The target was the MmcQ/YjbR family DNA-binding protein from Actinocatenispora.

Target sequence: MAGATFEQVRGIALGLPGAEEVSTWGTETVFQVGGKMFAVAAPDEPHATVKSTPDEQASLVARDPDTYAVAPTTGRFGWVRVELARVDPAALRALLVAAWRAAAPRRLTTGYDTEPT

Starting antibody Fv, with heavy (HC) and light (LC) chains each numbered sequentially: VH: QVQLVESGGGVVRPGRSLRLSCAASGFTISKYGMNWVRQAPGKGLEWVAYIGYKRRVEYYRDSVKGRFTISRDDSKNTLYLQMNSLRTEDTAVYYCARSDIERLPSGRRVSYIAVWGLGTTVTVSS VL: DIVMTQSPLSLSVTPGEPASISCRSSQSLDEFDFFHNFDWYLQKPGHSPQLLIYLTSYRASGVPDRFSGSGSGTEYTLKISRVEAEDVGVYYCMQTGLTSRTFGQGTKLEIK

All structures and binding outcomes here were predicted by computation, not measured.

## Mutant 1: HC 111 and LC 99

With methionine in place of HC Ser111 and phenylalanine in place of LC Thr99, predicted affinity came out behind that of the parent sequence, the best design so far. Both original residues had only grazed target Trp25, and the mutant could not be placed reliably on the target. Either larger side chain may have crowded that tryptophan.

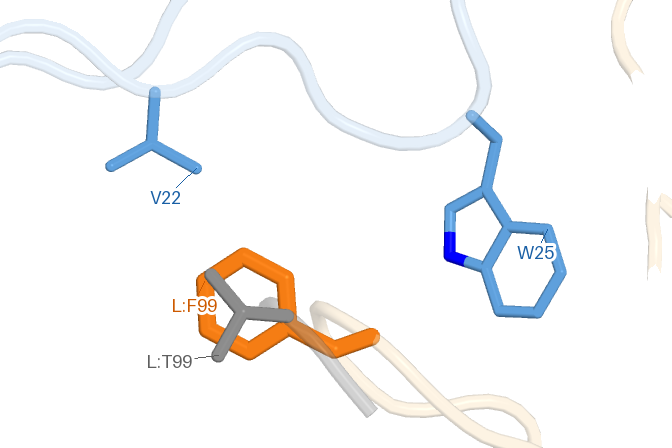
Phenylalanine (orange) in place of LC Thr99 (gray), with target Val22 and Trp25 (blue). Only one of the repeated predictions is pictured each time, with dashes for its possible hydrogen bonds; the text goes by what most predictions agree on, which may be fewer bonds.

## Mutant 2: LC 34 and LC 35

When isoleucine was put in place of LC Phe34 and tyrosine in place of LC Phe35, predicted affinity held. The tyrosine retained the packing against target Thr24, Val30, Met37 and Val40. The isoleucine kept target Val40 but lost Thr49, Thr74 and Trp79, suggesting that those contacts were dispensable here.

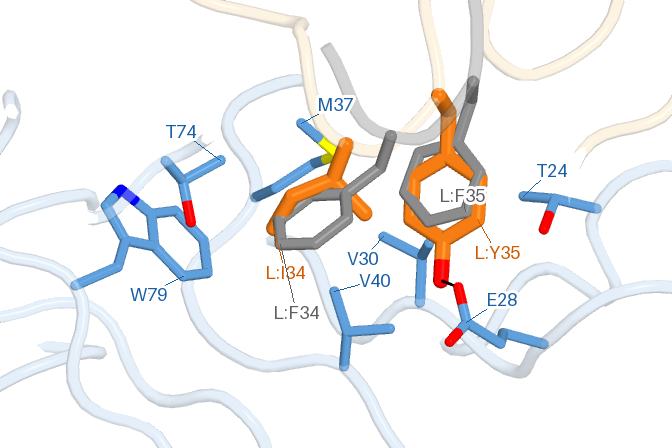
Isoleucine and tyrosine in place of LC Phe34 and Phe35, with target Thr24, Val30, Met37, Val40 and Trp79.

## Mutant 3: LC 99

Where valine stood in place of LC Thr99, computed affinity was preserved. Both side chains brushed target Val22 and Trp25. Valine has threonine's branched shape without its hydroxyl, so the hydroxyl probably mattered little.

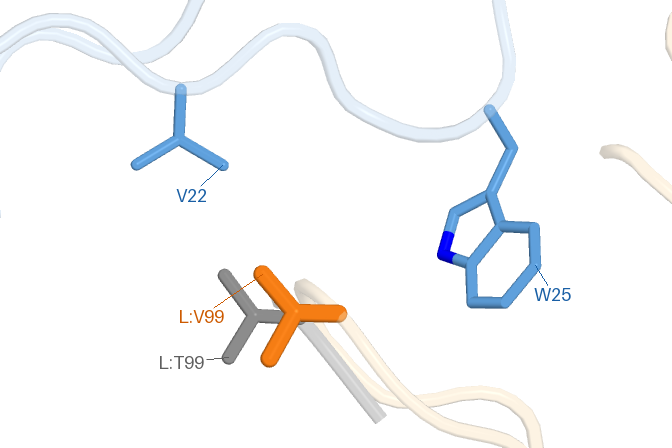
Valine in place of LC Thr99, with target Val22 and Trp25.

## Mutant 4: HC 50

Binding with valine in place of HC Tyr50 was predicted to be greatly reduced. The tyrosine had packed against target Trp25 and hydrogen-bonded to its backbone. Valine was probably too short to do the packing and had no hydroxyl to offer, and no dependable model of the complex emerged.

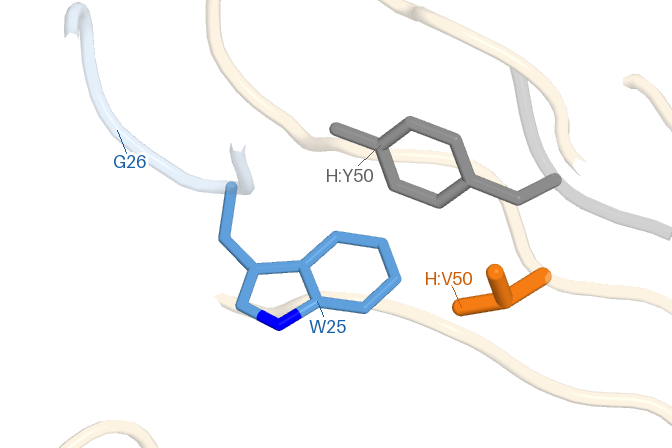
Valine in place of HC Tyr50, with target Trp25 and Gly26.

## Mutant 5: HC 103 and LC 35

Carrying tyrosine in place of HC Arg103 and glutamate in place of LC Phe35, the antibody was predicted to be a far weaker binder, with an uncertain position on the target. The arginine had formed a salt bridge with target Glu45, while the phenylalanine had covered the greasy patch around target Val30 and Met37. Losing the bridge, burying a charge, or both could have been responsible.

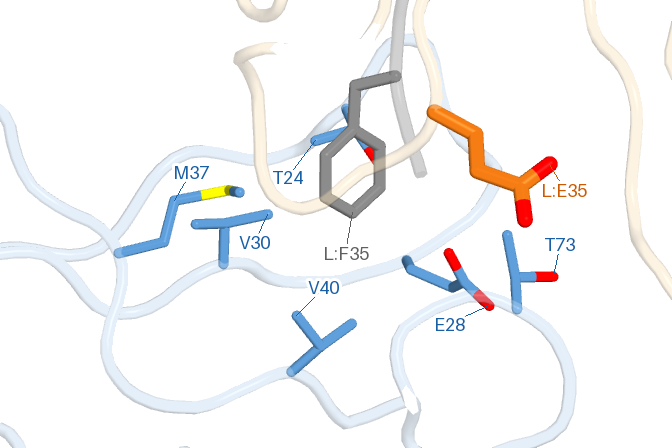
Glutamate in place of LC Phe35, overlaid on the earlier pose, with target Thr24, Val30, Met37 and Val40.

## Mutant 6: HC 110 and LC 98

With isoleucine in place of HC Val110 and proline in place of LC Leu98, modelled affinity came out far behind. The valine had hardly touched target Thr27, but the leucine's backbone had hydrogen-bonded to target Trp25. The mutant gave no trustworthy complex. Proline restricts the backbone and lacks an amide hydrogen, making it a plausible cause, though neither change was tested alone.

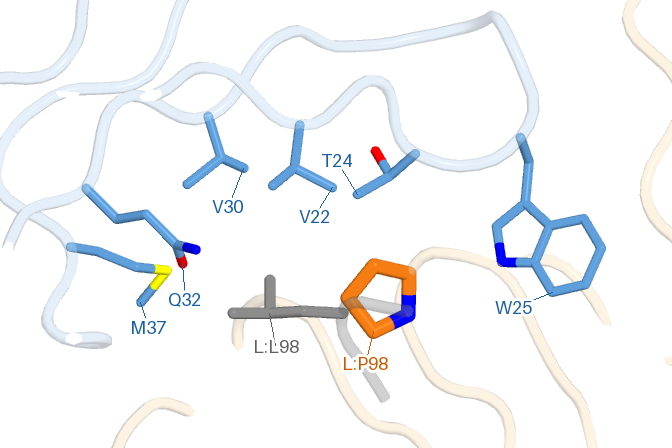
Proline in place of LC Leu98, with target Val22, Trp25 and Val30.

## Mutant 7: HC 111

When alanine was put in place of HC Ser111, predicted affinity held. Like serine, it only skimmed target Trp25 and Thr27, so its similar size apparently sufficed. Elsewhere, LC Asp30 gained a salt bridge to target Arg76. The starting design remained the parent sequence.

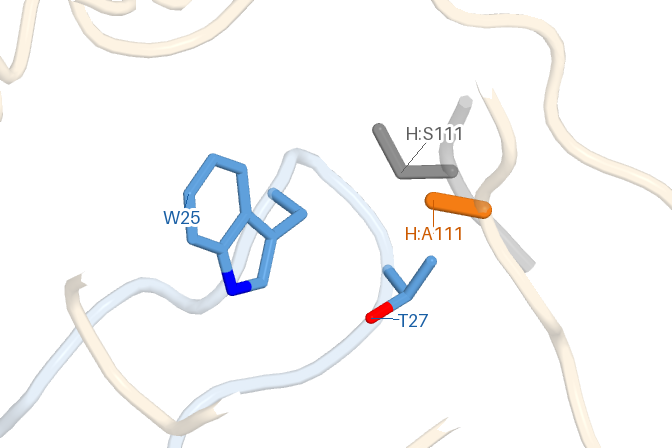
Alanine in place of HC Ser111, with target Trp25 and Thr27.

## Mutant 8: HC 106 and HC 111

With aspartate in place of HC Ser106 and alanine in place of HC Ser111, both in the CDR-H3 loop, computed affinity climbed. HC Ser106 had made no lasting contact, whereas the aspartate packed against target Pro72 and formed a backbone hydrogen bond to target Arg81. The alanine now rested on target Trp25, although HC Tyr50 lost its hydrogen bond there. Since alanine alone had been neutral, the aspartate probably supplied the gain, perhaps with its help. Both changes entered the parent sequence.

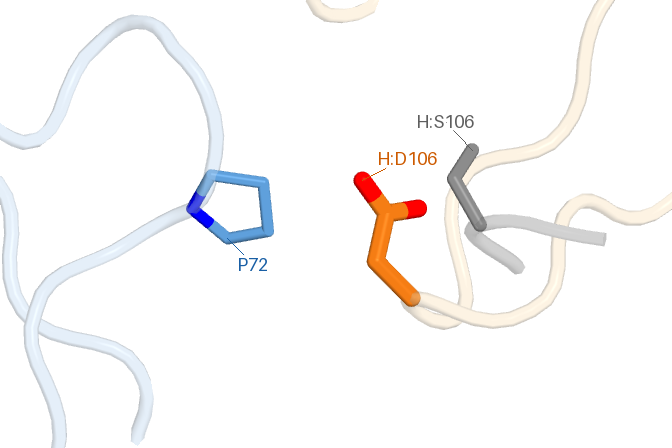
Aspartate in place of HC Ser106, with target Pro72.

## Mutant 9: HC 109

Predicted binding was reduced with isoleucine in place of HC Arg109. The arginine had formed salt bridges with target Asp44 and Glu45 and hydrogen bonds with Gly26 and Thr27. Isoleucine kept only the packing against target Glu28, suggesting that this acidic patch favored a long, positive side chain.

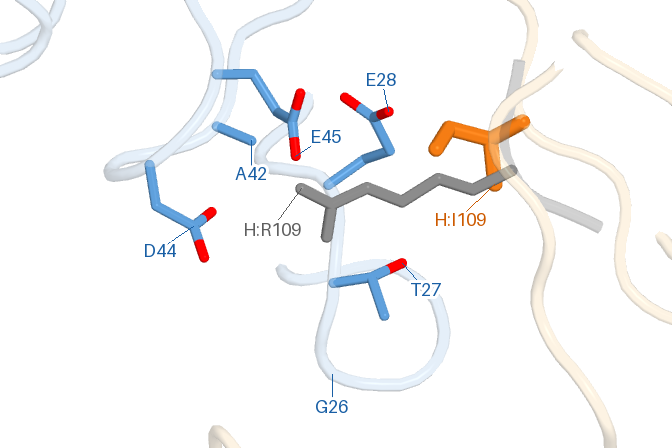
Isoleucine in place of HC Arg109, with target Gly26, Thr27, Glu28, Asp44 and Glu45.

## Mutant 10: HC 55

Carrying isoleucine in place of HC Arg55, the antibody was expected to bind more weakly than the parent sequence. A salt bridge to target Glu21 and packing against Ser23 gave way to glancing contact with target Ser23 and Thr29. HC Arg109 also lost its hold on target Gly26, so part of the cost may have been indirect.

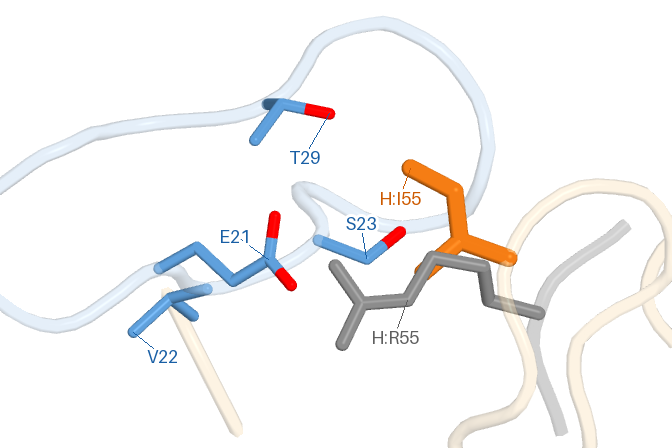
Isoleucine in place of HC Arg55, with target Glu21, Ser23 and Thr29.

## Mutant 11: LC 32

With glutamate in place of LC Phe32, in CDR-L1, predicted affinity came out ahead. The phenylalanine had scarcely reached target Met37. Glutamate formed a salt bridge with target Lys51, packed against Phe77 and Trp79, and hydrogen-bonded to that tryptophan. Trading an underused ring for a charge with polar partners probably explained the gain, and the change was carried forward.

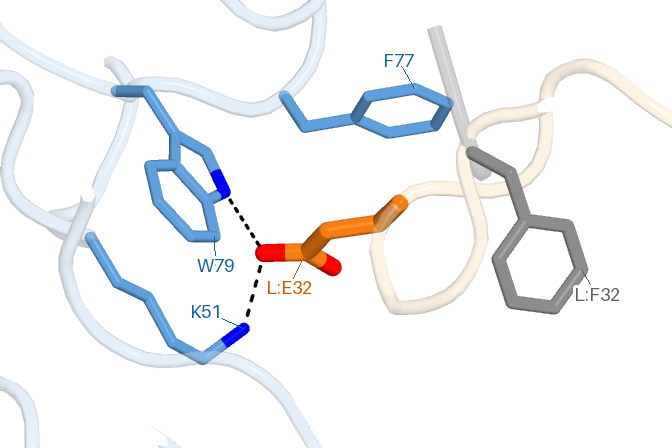
Glutamate in place of LC Phe32, the old binder overlaid on the new pose, with target Lys51, Phe77 and Trp79.

## Mutant 12: HC 50

When methionine was put in place of HC Tyr50, modelled affinity fell sharply. Methionine still packed against target Trp25, but HC Ile101 and Arg109 lost contacts along the same target loop. The tyrosine's hydrogen bond was already absent from the parent sequence, so this result and the valine mutant both pointed to its flat, rigid ring as the important feature.

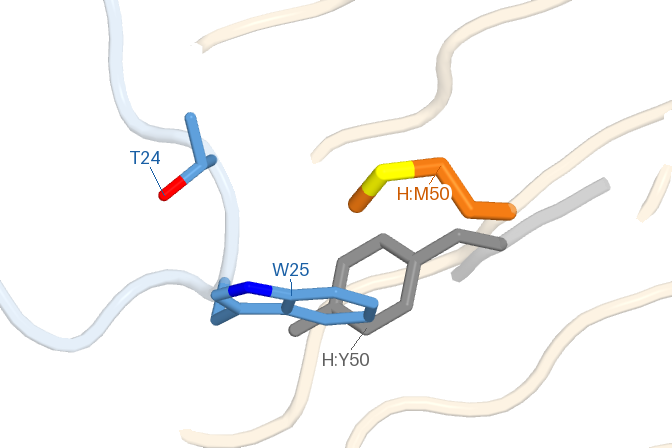
Methionine in place of HC Tyr50, with target Thr24 and Trp25.

## Mutant 13: HC 101 and LC 100

Where serine stood in place of HC Ile101 and leucine in place of LC Ser100, computed affinity dropped. The isoleucine's packing against target Gly26 dwindled to a light touch, while the leucine, like its predecessor, only grazed target Trp25. Looser packing on this loop was a plausible cause, but the changes were not separated.

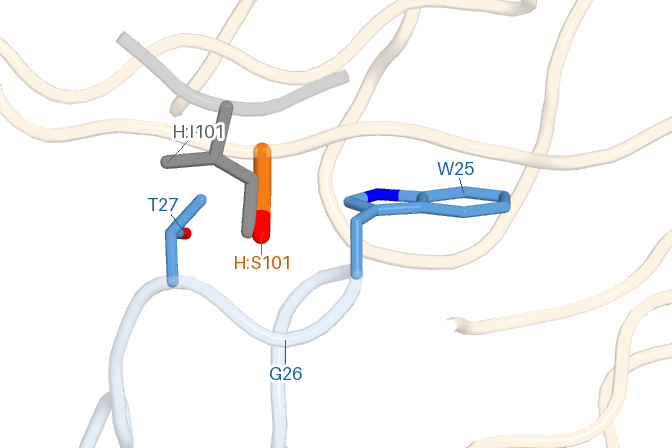
Serine in place of HC Ile101, with target Trp25, Gly26 and Thr27.

## Mutant 14: HC 109 and LC 101

Predicted binding was greatly reduced with glycine in place of HC Arg109 and glutamate in place of LC Arg101. Glycine lost the salt bridges to target Asp44 and Glu45, making only a backbone hydrogen bond to Glu28. The new glutamate still lay against target Trp25, but the antibody shifted and HC Trp47 lost contact with that residue. Either change could have contributed.

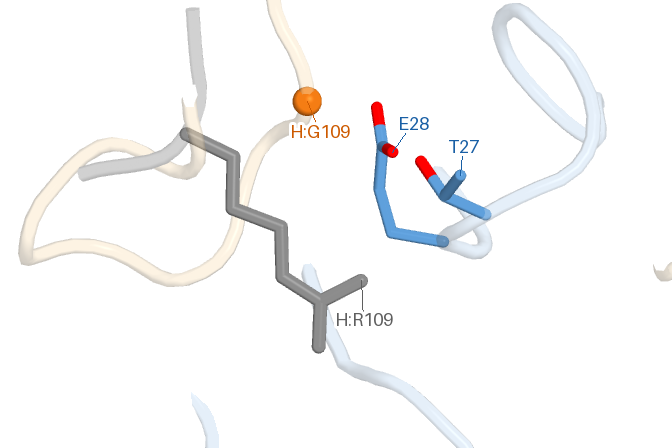
Glycine in place of HC Arg109, the old binder overlaid on the new pose, with target Thr27 and Glu28.

## Mutant 15: LC 99

Carrying alanine in place of LC Thr99, the antibody was predicted to bind far more weakly. A faint contact with target Val22 disappeared, as did the packing of LC Leu98 against it. These small losses did not explain so large a drop. Given that valine had been tolerated, a branched side chain may have helped shape CDR-L3.

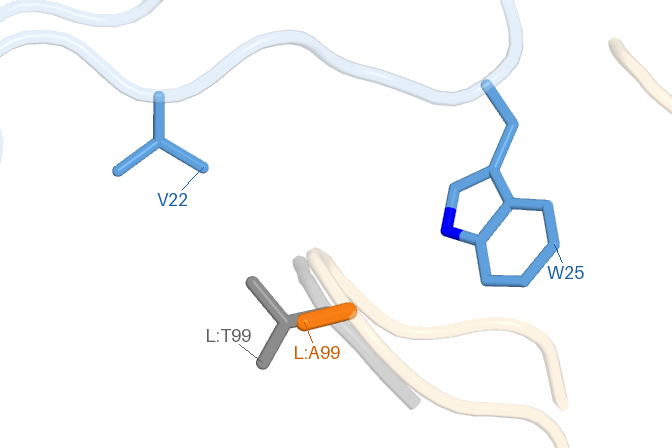
Alanine in place of LC Thr99, with target Val22 and Trp25.

## Mutant 16: LC 96

With serine in place of LC Thr96, modelled affinity came out ahead. Both residues packed against target Trp25, so the differences lay nearby. LC Phe35 gained packing against that tryptophan and LC Phe34 against target Lys36, while LC Leu98 lost its backbone hydrogen bond. Removing a methyl group may have let the loops settle more snugly. The change joined the parent sequence.

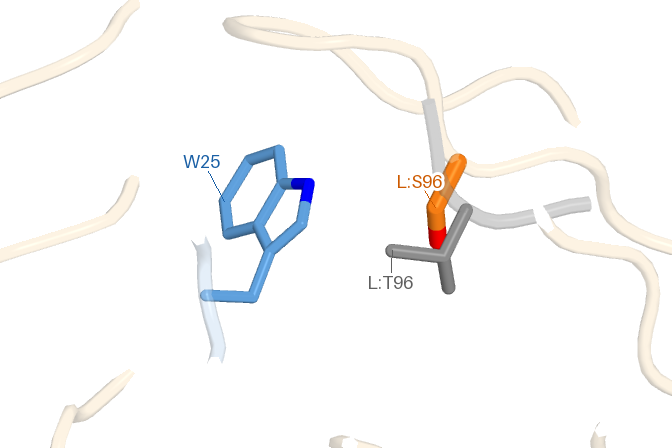
Serine in place of LC Thr96, with target Trp25.

## Mutant 17: HC 50 and HC 55

When valine was put in place of HC Tyr50 and leucine in place of HC Arg55, predicted affinity fell steeply, and no reliable arrangement was found. In the parent sequence, the tyrosine packed against target Trp25 and the arginine sat near the like-charged target Arg10. Any relief from that repulsion was probably outweighed by losing the ring, since valine alone had been very costly.

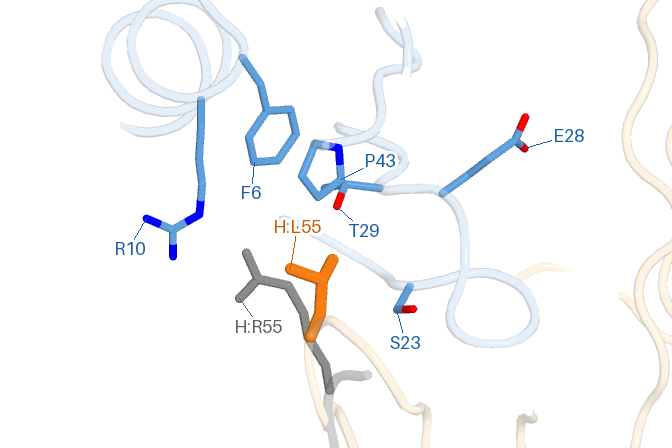
Leucine in place of HC Arg55, with target Arg10, Ser23, Thr29 and Pro43.

## What the predictions favored

Mutant 16 was the best design, with a confidently modelled interface and far better predicted binding than the start. It carried aspartate in place of HC Ser106, alanine in place of HC Ser111, glutamate in place of LC Phe32 and serine in place of LC Thr96.

Final sequence: VH: QVQLVESGGGVVRPGRSLRLSCAASGFTISKYGMNWVRQAPGKGLEWVAYIGYKRRVEYYRDSVKGRFTISRDDSKNTLYLQMNSLRTEDTAVYYCARSDIERLPDGRRVAYIAVWGLGTTVTVSS VL: DIVMTQSPLSLSVTPGEPASISCRSSQSLDEEDFFHNFDWYLQKPGHSPQLLIYLTSYRASGVPDRFSGSGSGTEYTLKISRVEAEDVGVYYCMQSGLTSRTFGQGTKLEIK

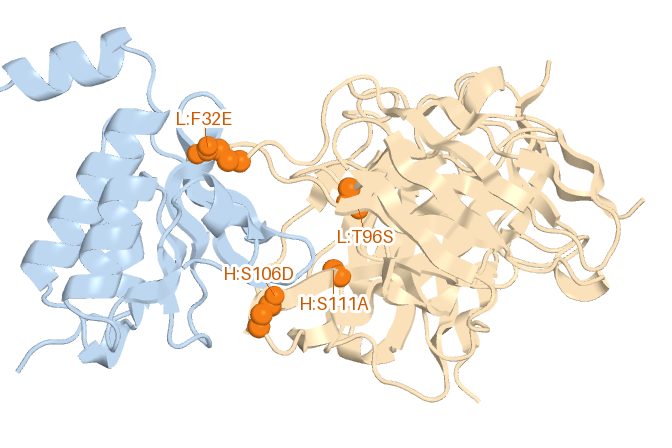
The final complex, with the target pale blue, the binder pale orange and the changed side chains as orange spheres.

The predictions favored enclosing target Trp25 with both chains: aromatic rings at HC 47, 50 and 59 and LC 35, small residues at HC 111 and LC 96, and further contacts from LC Gly97 and Arg101. Around this core, they favored arginines at HC 103 and 109 facing target Asp44 and Glu45, glutamate at LC 32 facing target Lys51, and aspartate at HC 106 beside target Pro72. Arginine also remained preferred at HC 55, although its final contacts did not show why.

The predictions argued against removing the ring at HC 50, the charge at HC 109 or the small branched side chain at LC 99. Paired changes suggested, less certainly, avoiding proline at LC 98, serine at HC 101 and negative charge at LC 35 or LC 101.